Q: Which surface does this nanobody cover on its target, the self-protective colicin-like immunity protein from Pasteurella?

Target: MVTPLIQFAIDFDKGKVSAFDFSDQYLDMWNSGDKTIGKHDKETGLVAAKIRSACDDYYPGDNYMIDENQFREEVRQYLSEINH

Starting nanobody: QVQLVESGGGLVQAGGSLRLSCAASGSIFGIYVMGWYRQAPGKERELVAAITGGGRTNYADSVKGRFTISRDNAKNTVYLQMNSLKPEDTAVYYCNFKLYLLGGGRRTREEYWGKGTPVTVSS

The predicted pose of the binder on its target:
Amino acid sequence: MVTPLIQFAIDFDKGKVSAFDFSDQYLDMWNSGDKTIGKHDKETGLVAAKIRSACDDYYPGDNYMIDENQFREEVRQYLSEINH
Amino acid sequence: QVQLVESGGGLVQAGGSLRLSCAASGSIFGIYVMGWYRQAPGKERELVAAITGGGRTNYADSVKGRFTISRDNAKNTVYLQMNSLKPEDTAVYYCNFKLYLLGGGRRTREEYWGKGTPVTVSS
């Protein structure tokens, strides 16, 4: 159930990493072709993809994208869709 | 490099509609946001509407409910449907394209502007 991508999102939800660092590193991990993509667990794979989509829509200082508070709330909400 | 081609501006009576289009071409990779800004005479350029790669939209309060932004990802084209036009919508409308490039674990932003298309709404 918990993959490296999901664990990283949990660490972000706990305040262990800044939003900008999280979003950039999450995208980097996603693009690497890492085995953390949930091919054997559809529910976890869908949540990881939703979090990736939220990362795409967050960039500090851009007022036409989601702000940090909304970004954190979305990640928390997506994580709540799975047991972790 | 990214090039922007705008169309659809012009003169229209109040209450009327126009549809603006802006096609982006060139080397387009990664995550990008497309949008429309406008500048009326004597005023600063302001955001009208933007749409993210994931389809999230943001509108200026003055156009909510009247304007709709959309995109066709296959054509890298953004549209602005402008309904119920008012004289205060008169401005030069600019297409904007923001490309977010991830390199070395850090995104950077490149920004491109169209040359603008005038819209005049008469009483």

A: It covers an acidic, largely helical surface, including Asp21, Asp24 and Asp57, and a loop carrying Tyr59, Asp62 and Tyr64. Numbering is sequential along each chain. All structures and outcomes here are computed, not measured. Each variant is compared with the baseline, the best design so far.

Q: Does the binder swap Tyr100His, in CDR3, reduce affinity?

A: Yes, predicted affinity decreases. The tyrosine rests against target Tyr59 and Met65 and hydrogen-bonds to Asp62 and Tyr64. Histidine may be too short to do likewise, but the variant cannot be placed reliably.

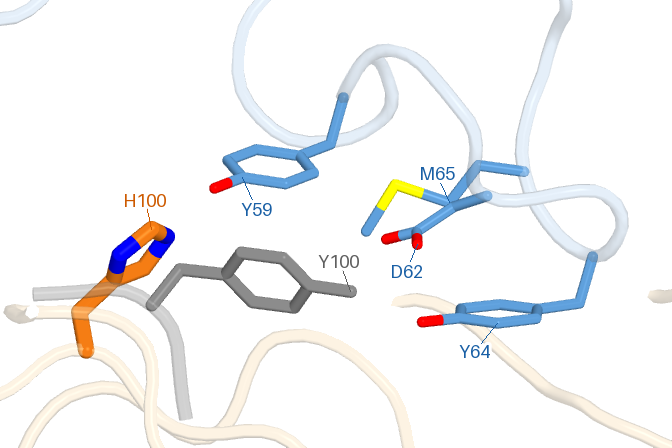
Tyr100His near target Tyr59, Asp62 and Tyr64, with the old side chain gray, the new orange and target residues blue. Each close-up shows one of several predicted models, with close polar atoms joined by dashes; only those that persist from model to model count as bonds in the text.

Q: Does Gly54Asn, in CDR2, make binding less effective?

A: No, it is predicted to be more effective. Glycine only grazes target Asp57, whereas asparagine's amide hydrogen-bonds to Asp57 and the Ser53 backbone. This becomes the baseline.

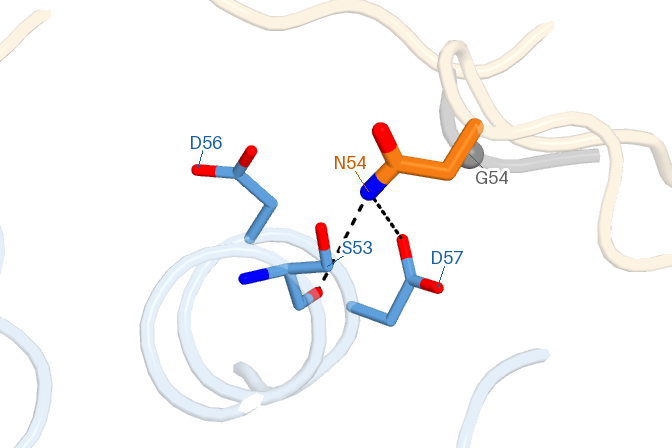
Gly54Asn beside target Ser53 and Asp57.

Q: Do Asn58Lys in CDR2 and Lys98Arg in CDR3 improve binding?

A: Yes, predicted binding goes up, and both are kept. Both positions still touch target Tyr64. Lysine adds hydrogen bonds to the target backbone at Asn63 and Met65, while arginine adds a salt bridge to Asp62 and a hydrogen bond to Asn63. Neither swap can be credited alone.

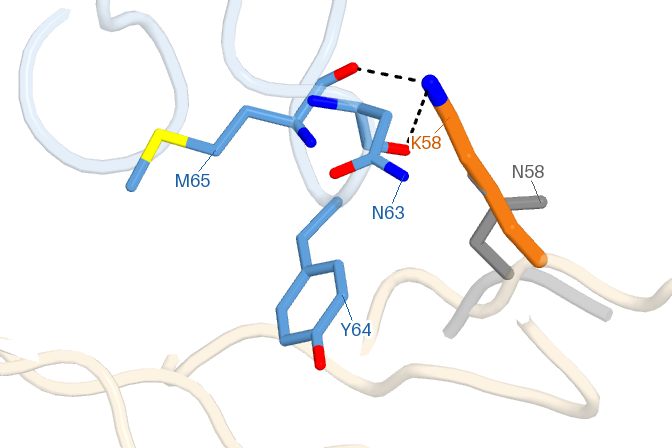
Asn58Lys beside target Asn63, Tyr64 and Met65.

Q: Does the CDR2 variant with Thr52Arg and Arg56Tyr bind less well than the baseline?

A: Yes, far less well in the prediction. Threonine hydrogen-bonds to target Asp57, and binder Arg56 forms salt bridges with Asp57 and Glu74. No dependable pose emerges, so disruption of this network is only an inference.

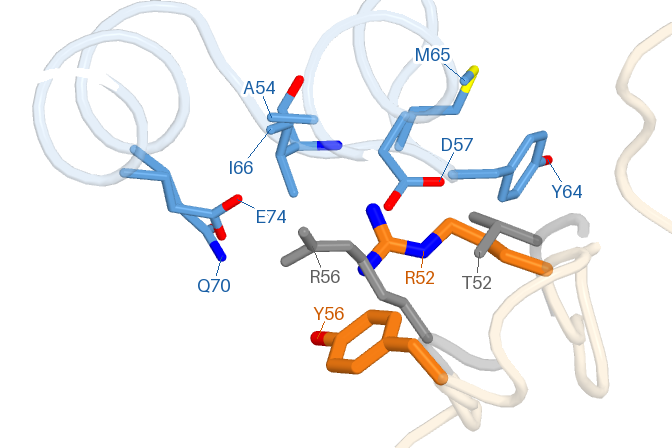
Thr52Arg and Arg56Tyr near target Asp57, Ile66 and Glu74.

Q: Does Val33Ala, in CDR1, lower affinity?

A: No, computed affinity increases, and the swap joins the baseline. Like valine, the smaller alanine lies against target Tyr64, while binder Leu102 loses contact with target Asp28. These contacts do not explain the gain.

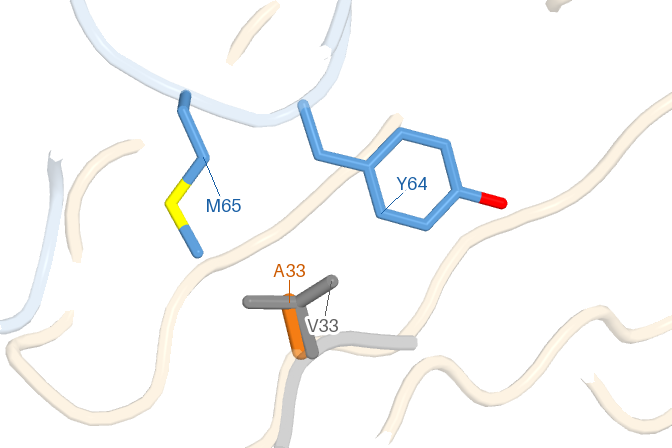
Val33Ala beside target Tyr64 and Met65.

Q: Do Asn96Asp and Tyr100Leu, in CDR3, render the binder less effective?

A: Yes, far less effective, as modelled, with no trustworthy pose. In the baseline, asparagine hydrogen-bonds to target Tyr64, and tyrosine to target Asp62. Leucine's side chain cannot hydrogen-bond, and aspartate brings negative charge toward an acidic surface, so either could contribute.

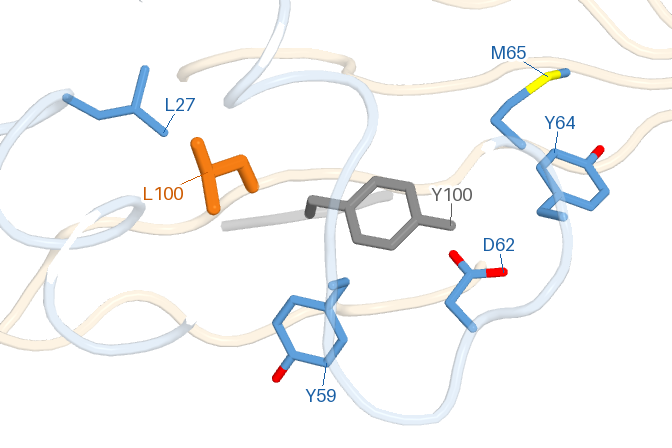
Tyr100Leu near target Tyr59, Asp62 and Met65.

Q: Does Arg107His, in CDR3, make it bind better?

A: No, it is predicted to bind far worse. Arginine forms a salt bridge with target Asp24, hydrogen-bonds to Ser23 and the Tyr58 backbone, and lies against Leu27 and Tyr59. The shorter, mostly neutral histidine only brushes Asp24, and the binder shifts.

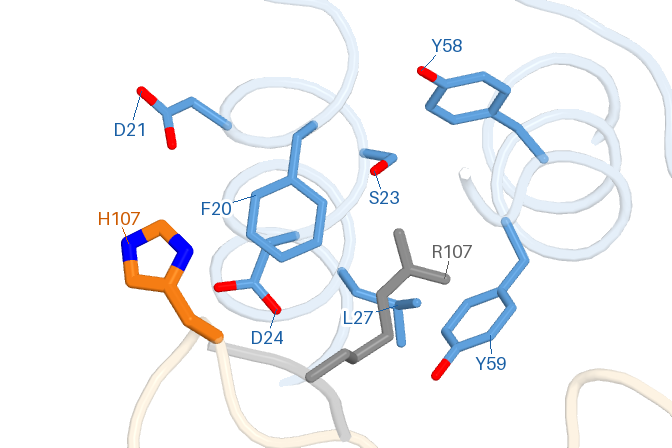
Arg107His near target Ser23, Asp24 and Tyr59.

Q: Does the CDR3 variant with Arg98Gln and Arg109Lys bind less well?

A: Yes, predicted binding is much weaker. Lysine keeps position 109's salt bridge to target Asp62. Glutamine still touches target Tyr64 but loses the links to Asp62 and Asn63, a plausible cause that this pair cannot isolate.

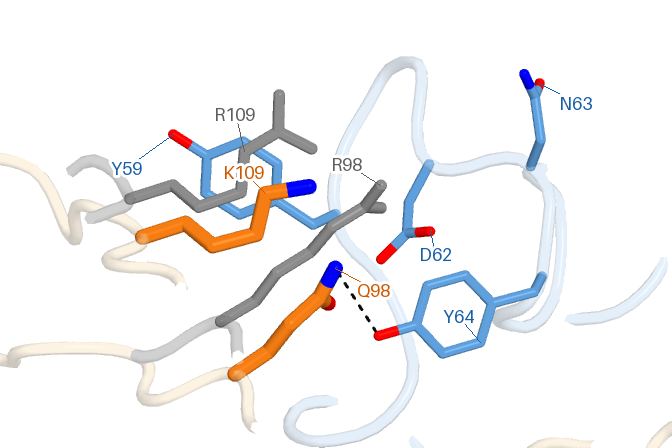
Arg98Gln and Arg109Lys near target Tyr59, Asp62 and Tyr64.

Q: Does Arg106Ile, in CDR3, reduce affinity?

A: Yes, predicted affinity falls sharply. Arginine leans on target Phe20 and pairs with Asp21 and Asp24. Isoleucine hardly reaches Asp24, suggesting that this site needs length and positive charge.

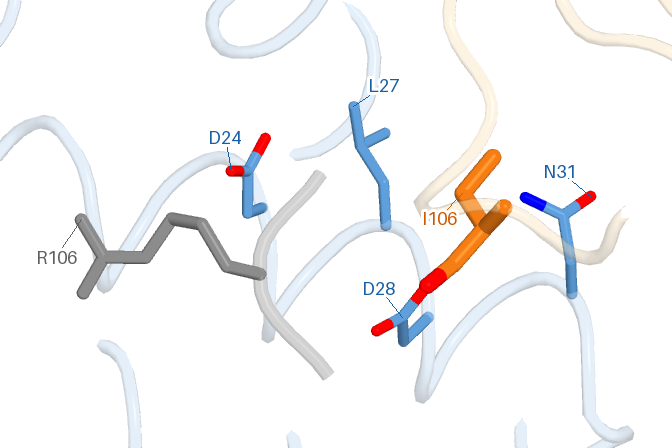
Arg106Ile near target Asp24 and Leu27.

Q: Does Thr52Tyr make the binder less effective?

A: Yes, it is expected to be far less effective. Tyrosine gains contacts with target Met65, Ile66 and the Tyr64 backbone, but threonine's hydrogen bond to Asp57 disappears. The binder moves and loses contacts elsewhere, perhaps to accommodate the ring.

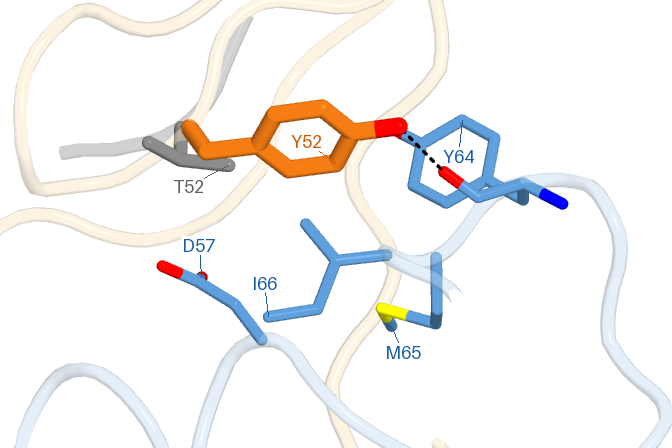
Thr52Tyr near target Asp57, Met65 and Ile66.

Q: Does Tyr100Asp improve binding?

A: No, computed binding is far worse. Tyrosine touches target Tyr59, Asp62 and Met65, while aspartate holds no lasting contact, possibly because Asp62 repels it. Binder Arg107 also loses hydrogen bonds.

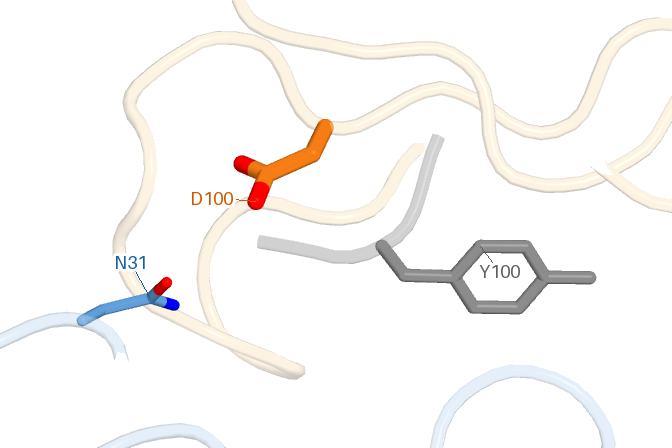
Tyr100Asp with target Asn31.

Q: Does the Thr108Ser variant, in CDR3, bind less well than the baseline?

A: Yes, far less well, by prediction. Threonine only skims target Tyr59, and serine has no stable contact, so direct contacts explain little. The binder shifts, and threonine's methyl group may help shape CDR3.

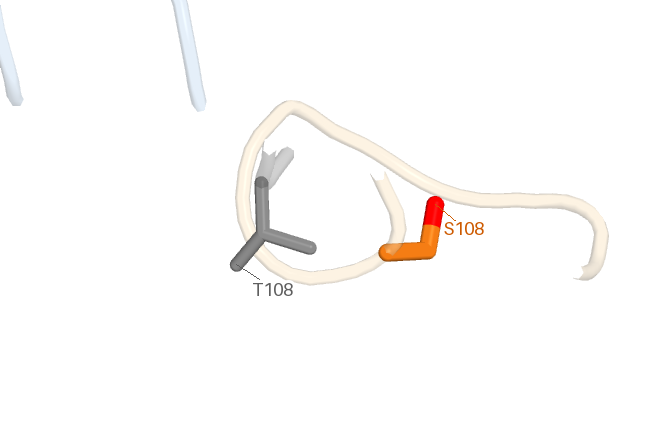
Thr108Ser, with no target residue close enough to draw.

Q: Does Arg98Leu lower affinity?

A: Yes, modelled affinity drops steeply. Leucine stays against target Tyr64 but loses arginine's salt bridge to Asp62 and hydrogen bond to Asn63. Packing alone appears insufficient here.

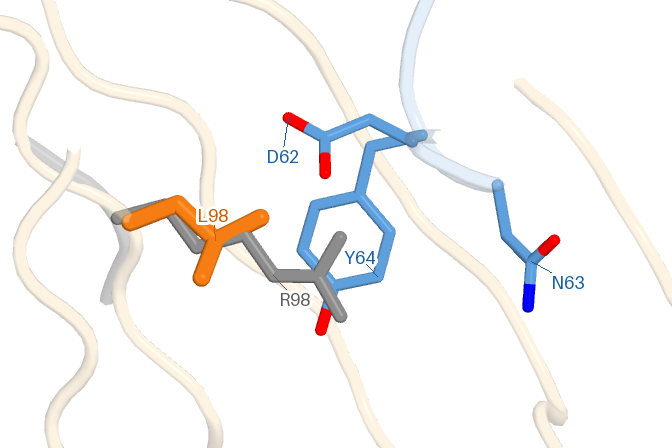
Arg98Leu beside target Asp62, Asn63 and Tyr64.

Q: Does Tyr100Phe render binding less effective?

A: Yes, far less effective in the prediction. The ring still meets target Tyr59, but the hydrogen bond to Asp62 goes, along with packing against Asp62 and Met65. Only the hydroxyl is removed, which suggests that it anchors the ring.

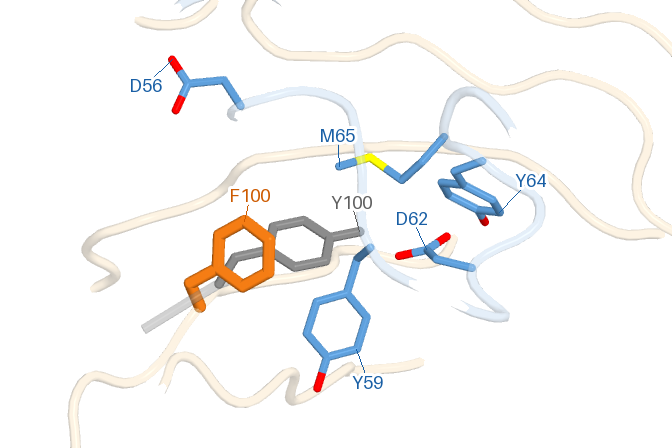
Tyr100Phe near target Tyr59, Asp62 and Met65.

Q: Does Arg98Thr make it bind better?

A: No, predicted binding is much worse. The pose is unresolved, but short, neutral threonine presumably cannot replace arginine's links to target Asp62 and Asn63.

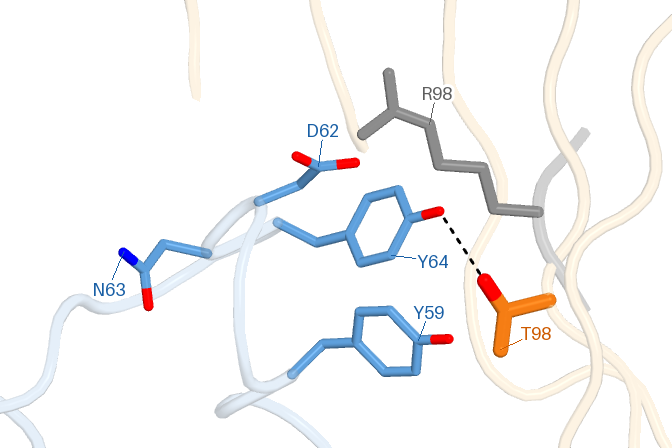
Arg98Thr near target Asp62, Asn63 and Tyr64.

Q: Does the Tyr100Val variant bind less well?

A: Yes, it is expected to bind far less well. Valine lacks both the ring that meets target Tyr59 and the hydroxyl that reaches Asp62. That is a likely cause, though the variant's placement is uncertain.

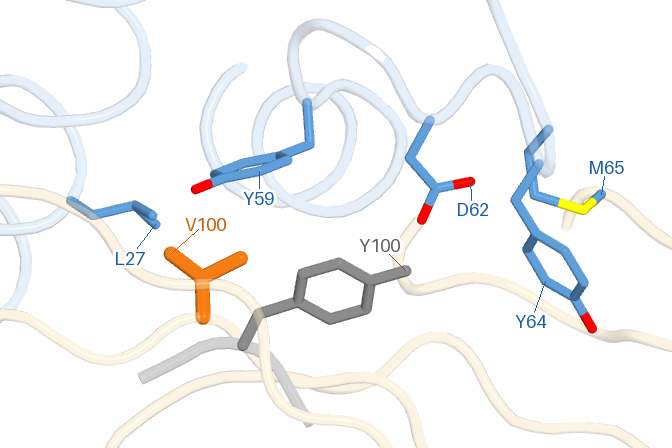
Tyr100Val near target Tyr59, Asp62 and Met65.

Q: Do Gly35Lys, in CDR1, and Tyr100Trp reduce affinity?

A: Yes, predicted affinity decreases greatly, and no reliable pose emerges. Glycine sits just within reach of target Tyr64, where lysine may not fit. Tryptophan is bulkier than tyrosine and lacks its hydroxyl for target Asp62. Their effects cannot be separated.

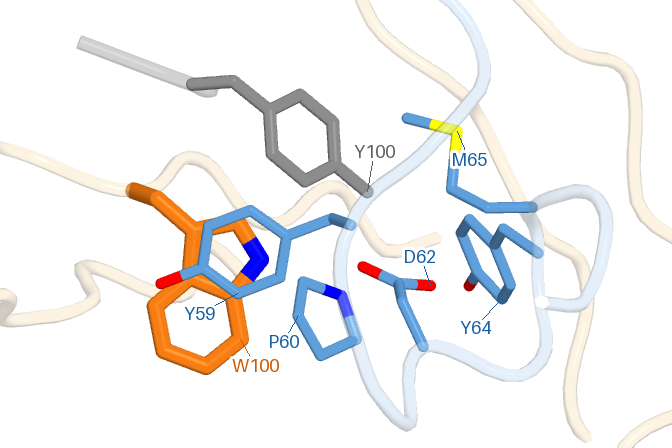
Tyr100Trp near target Tyr59, Asp62 and Tyr64.

Q: Do Gly35Ser and Asn54His make the binder less effective?

A: Yes, far less effective, as computed. Serine, like glycine, scarcely meets target Tyr64. Histidine trades asparagine's hydrogen bonds to target Ser53 and Asp57 for bonding to Asp56. That may be a poor exchange, but serine could also contribute.

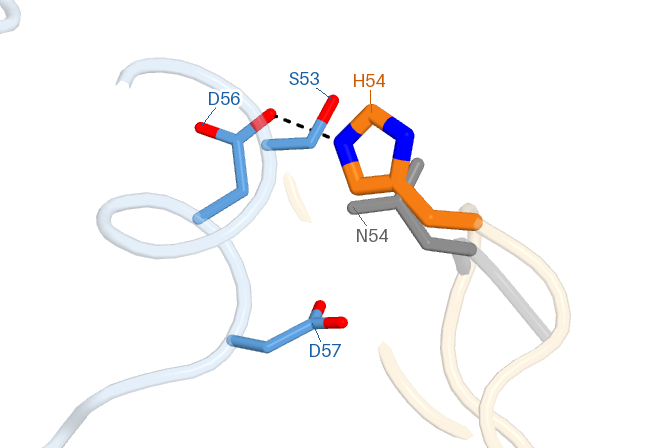
Asn54His beside target Ser53, Asp56 and Asp57.

Q: Which design is best overall?

A: The one carrying Val33Ala, Gly54Asn, Asn58Lys and Lys98Arg. It is predicted to bind far better than the start, with a confidently modelled interface.

Its sequence: QVQLVESGGGLVQAGGSLRLSCAASGSIFGIYAMGWYRQAPGKERELVAAITGNGRTKYADSVKGRFTISRDNAKNTVYLQMNSLKPEDTAVYYCNFRLYLLGGGRRTREEYWGKGTPVTVSS

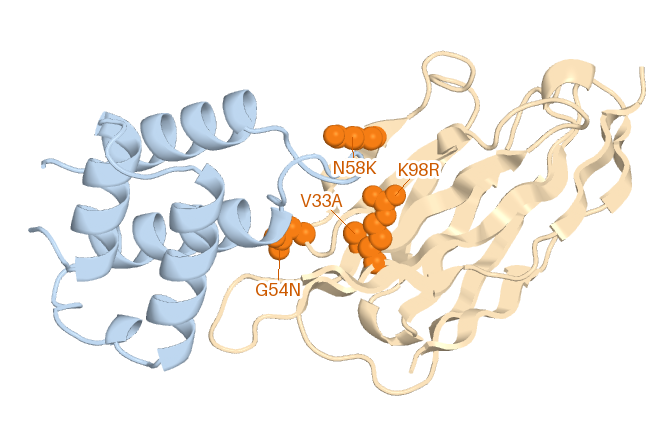
The final complex, with the target pale blue, the binder pale orange and side chains that differ from the start as orange spheres.

Q: What does this target want from a binder?

A: The predictions favor long, positive side chains facing its acids: binder Arg98 at target Asp62, Arg106 at Asp21 and Asp24, and Arg107 at Asp24. Binder Arg56 and Arg109 add salt bridges, and Lys58 reaches the target loop's backbone, though none of these is changed alone.

They also favor well-placed hydrogen bonds: tyrosine, with its hydroxyl, at binder position 100 for target Asp62, and compact, polar Thr52 and Asn54 for target Asp57. Alanine is preferred to valine at binder position 33, and threonine to serine at 108, for less clear reasons.

The predictions argue against neutral replacements for the arginines at 98, 106 and 107, bulk at 52, and giving up the tyrosine at 100, even for phenylalanine.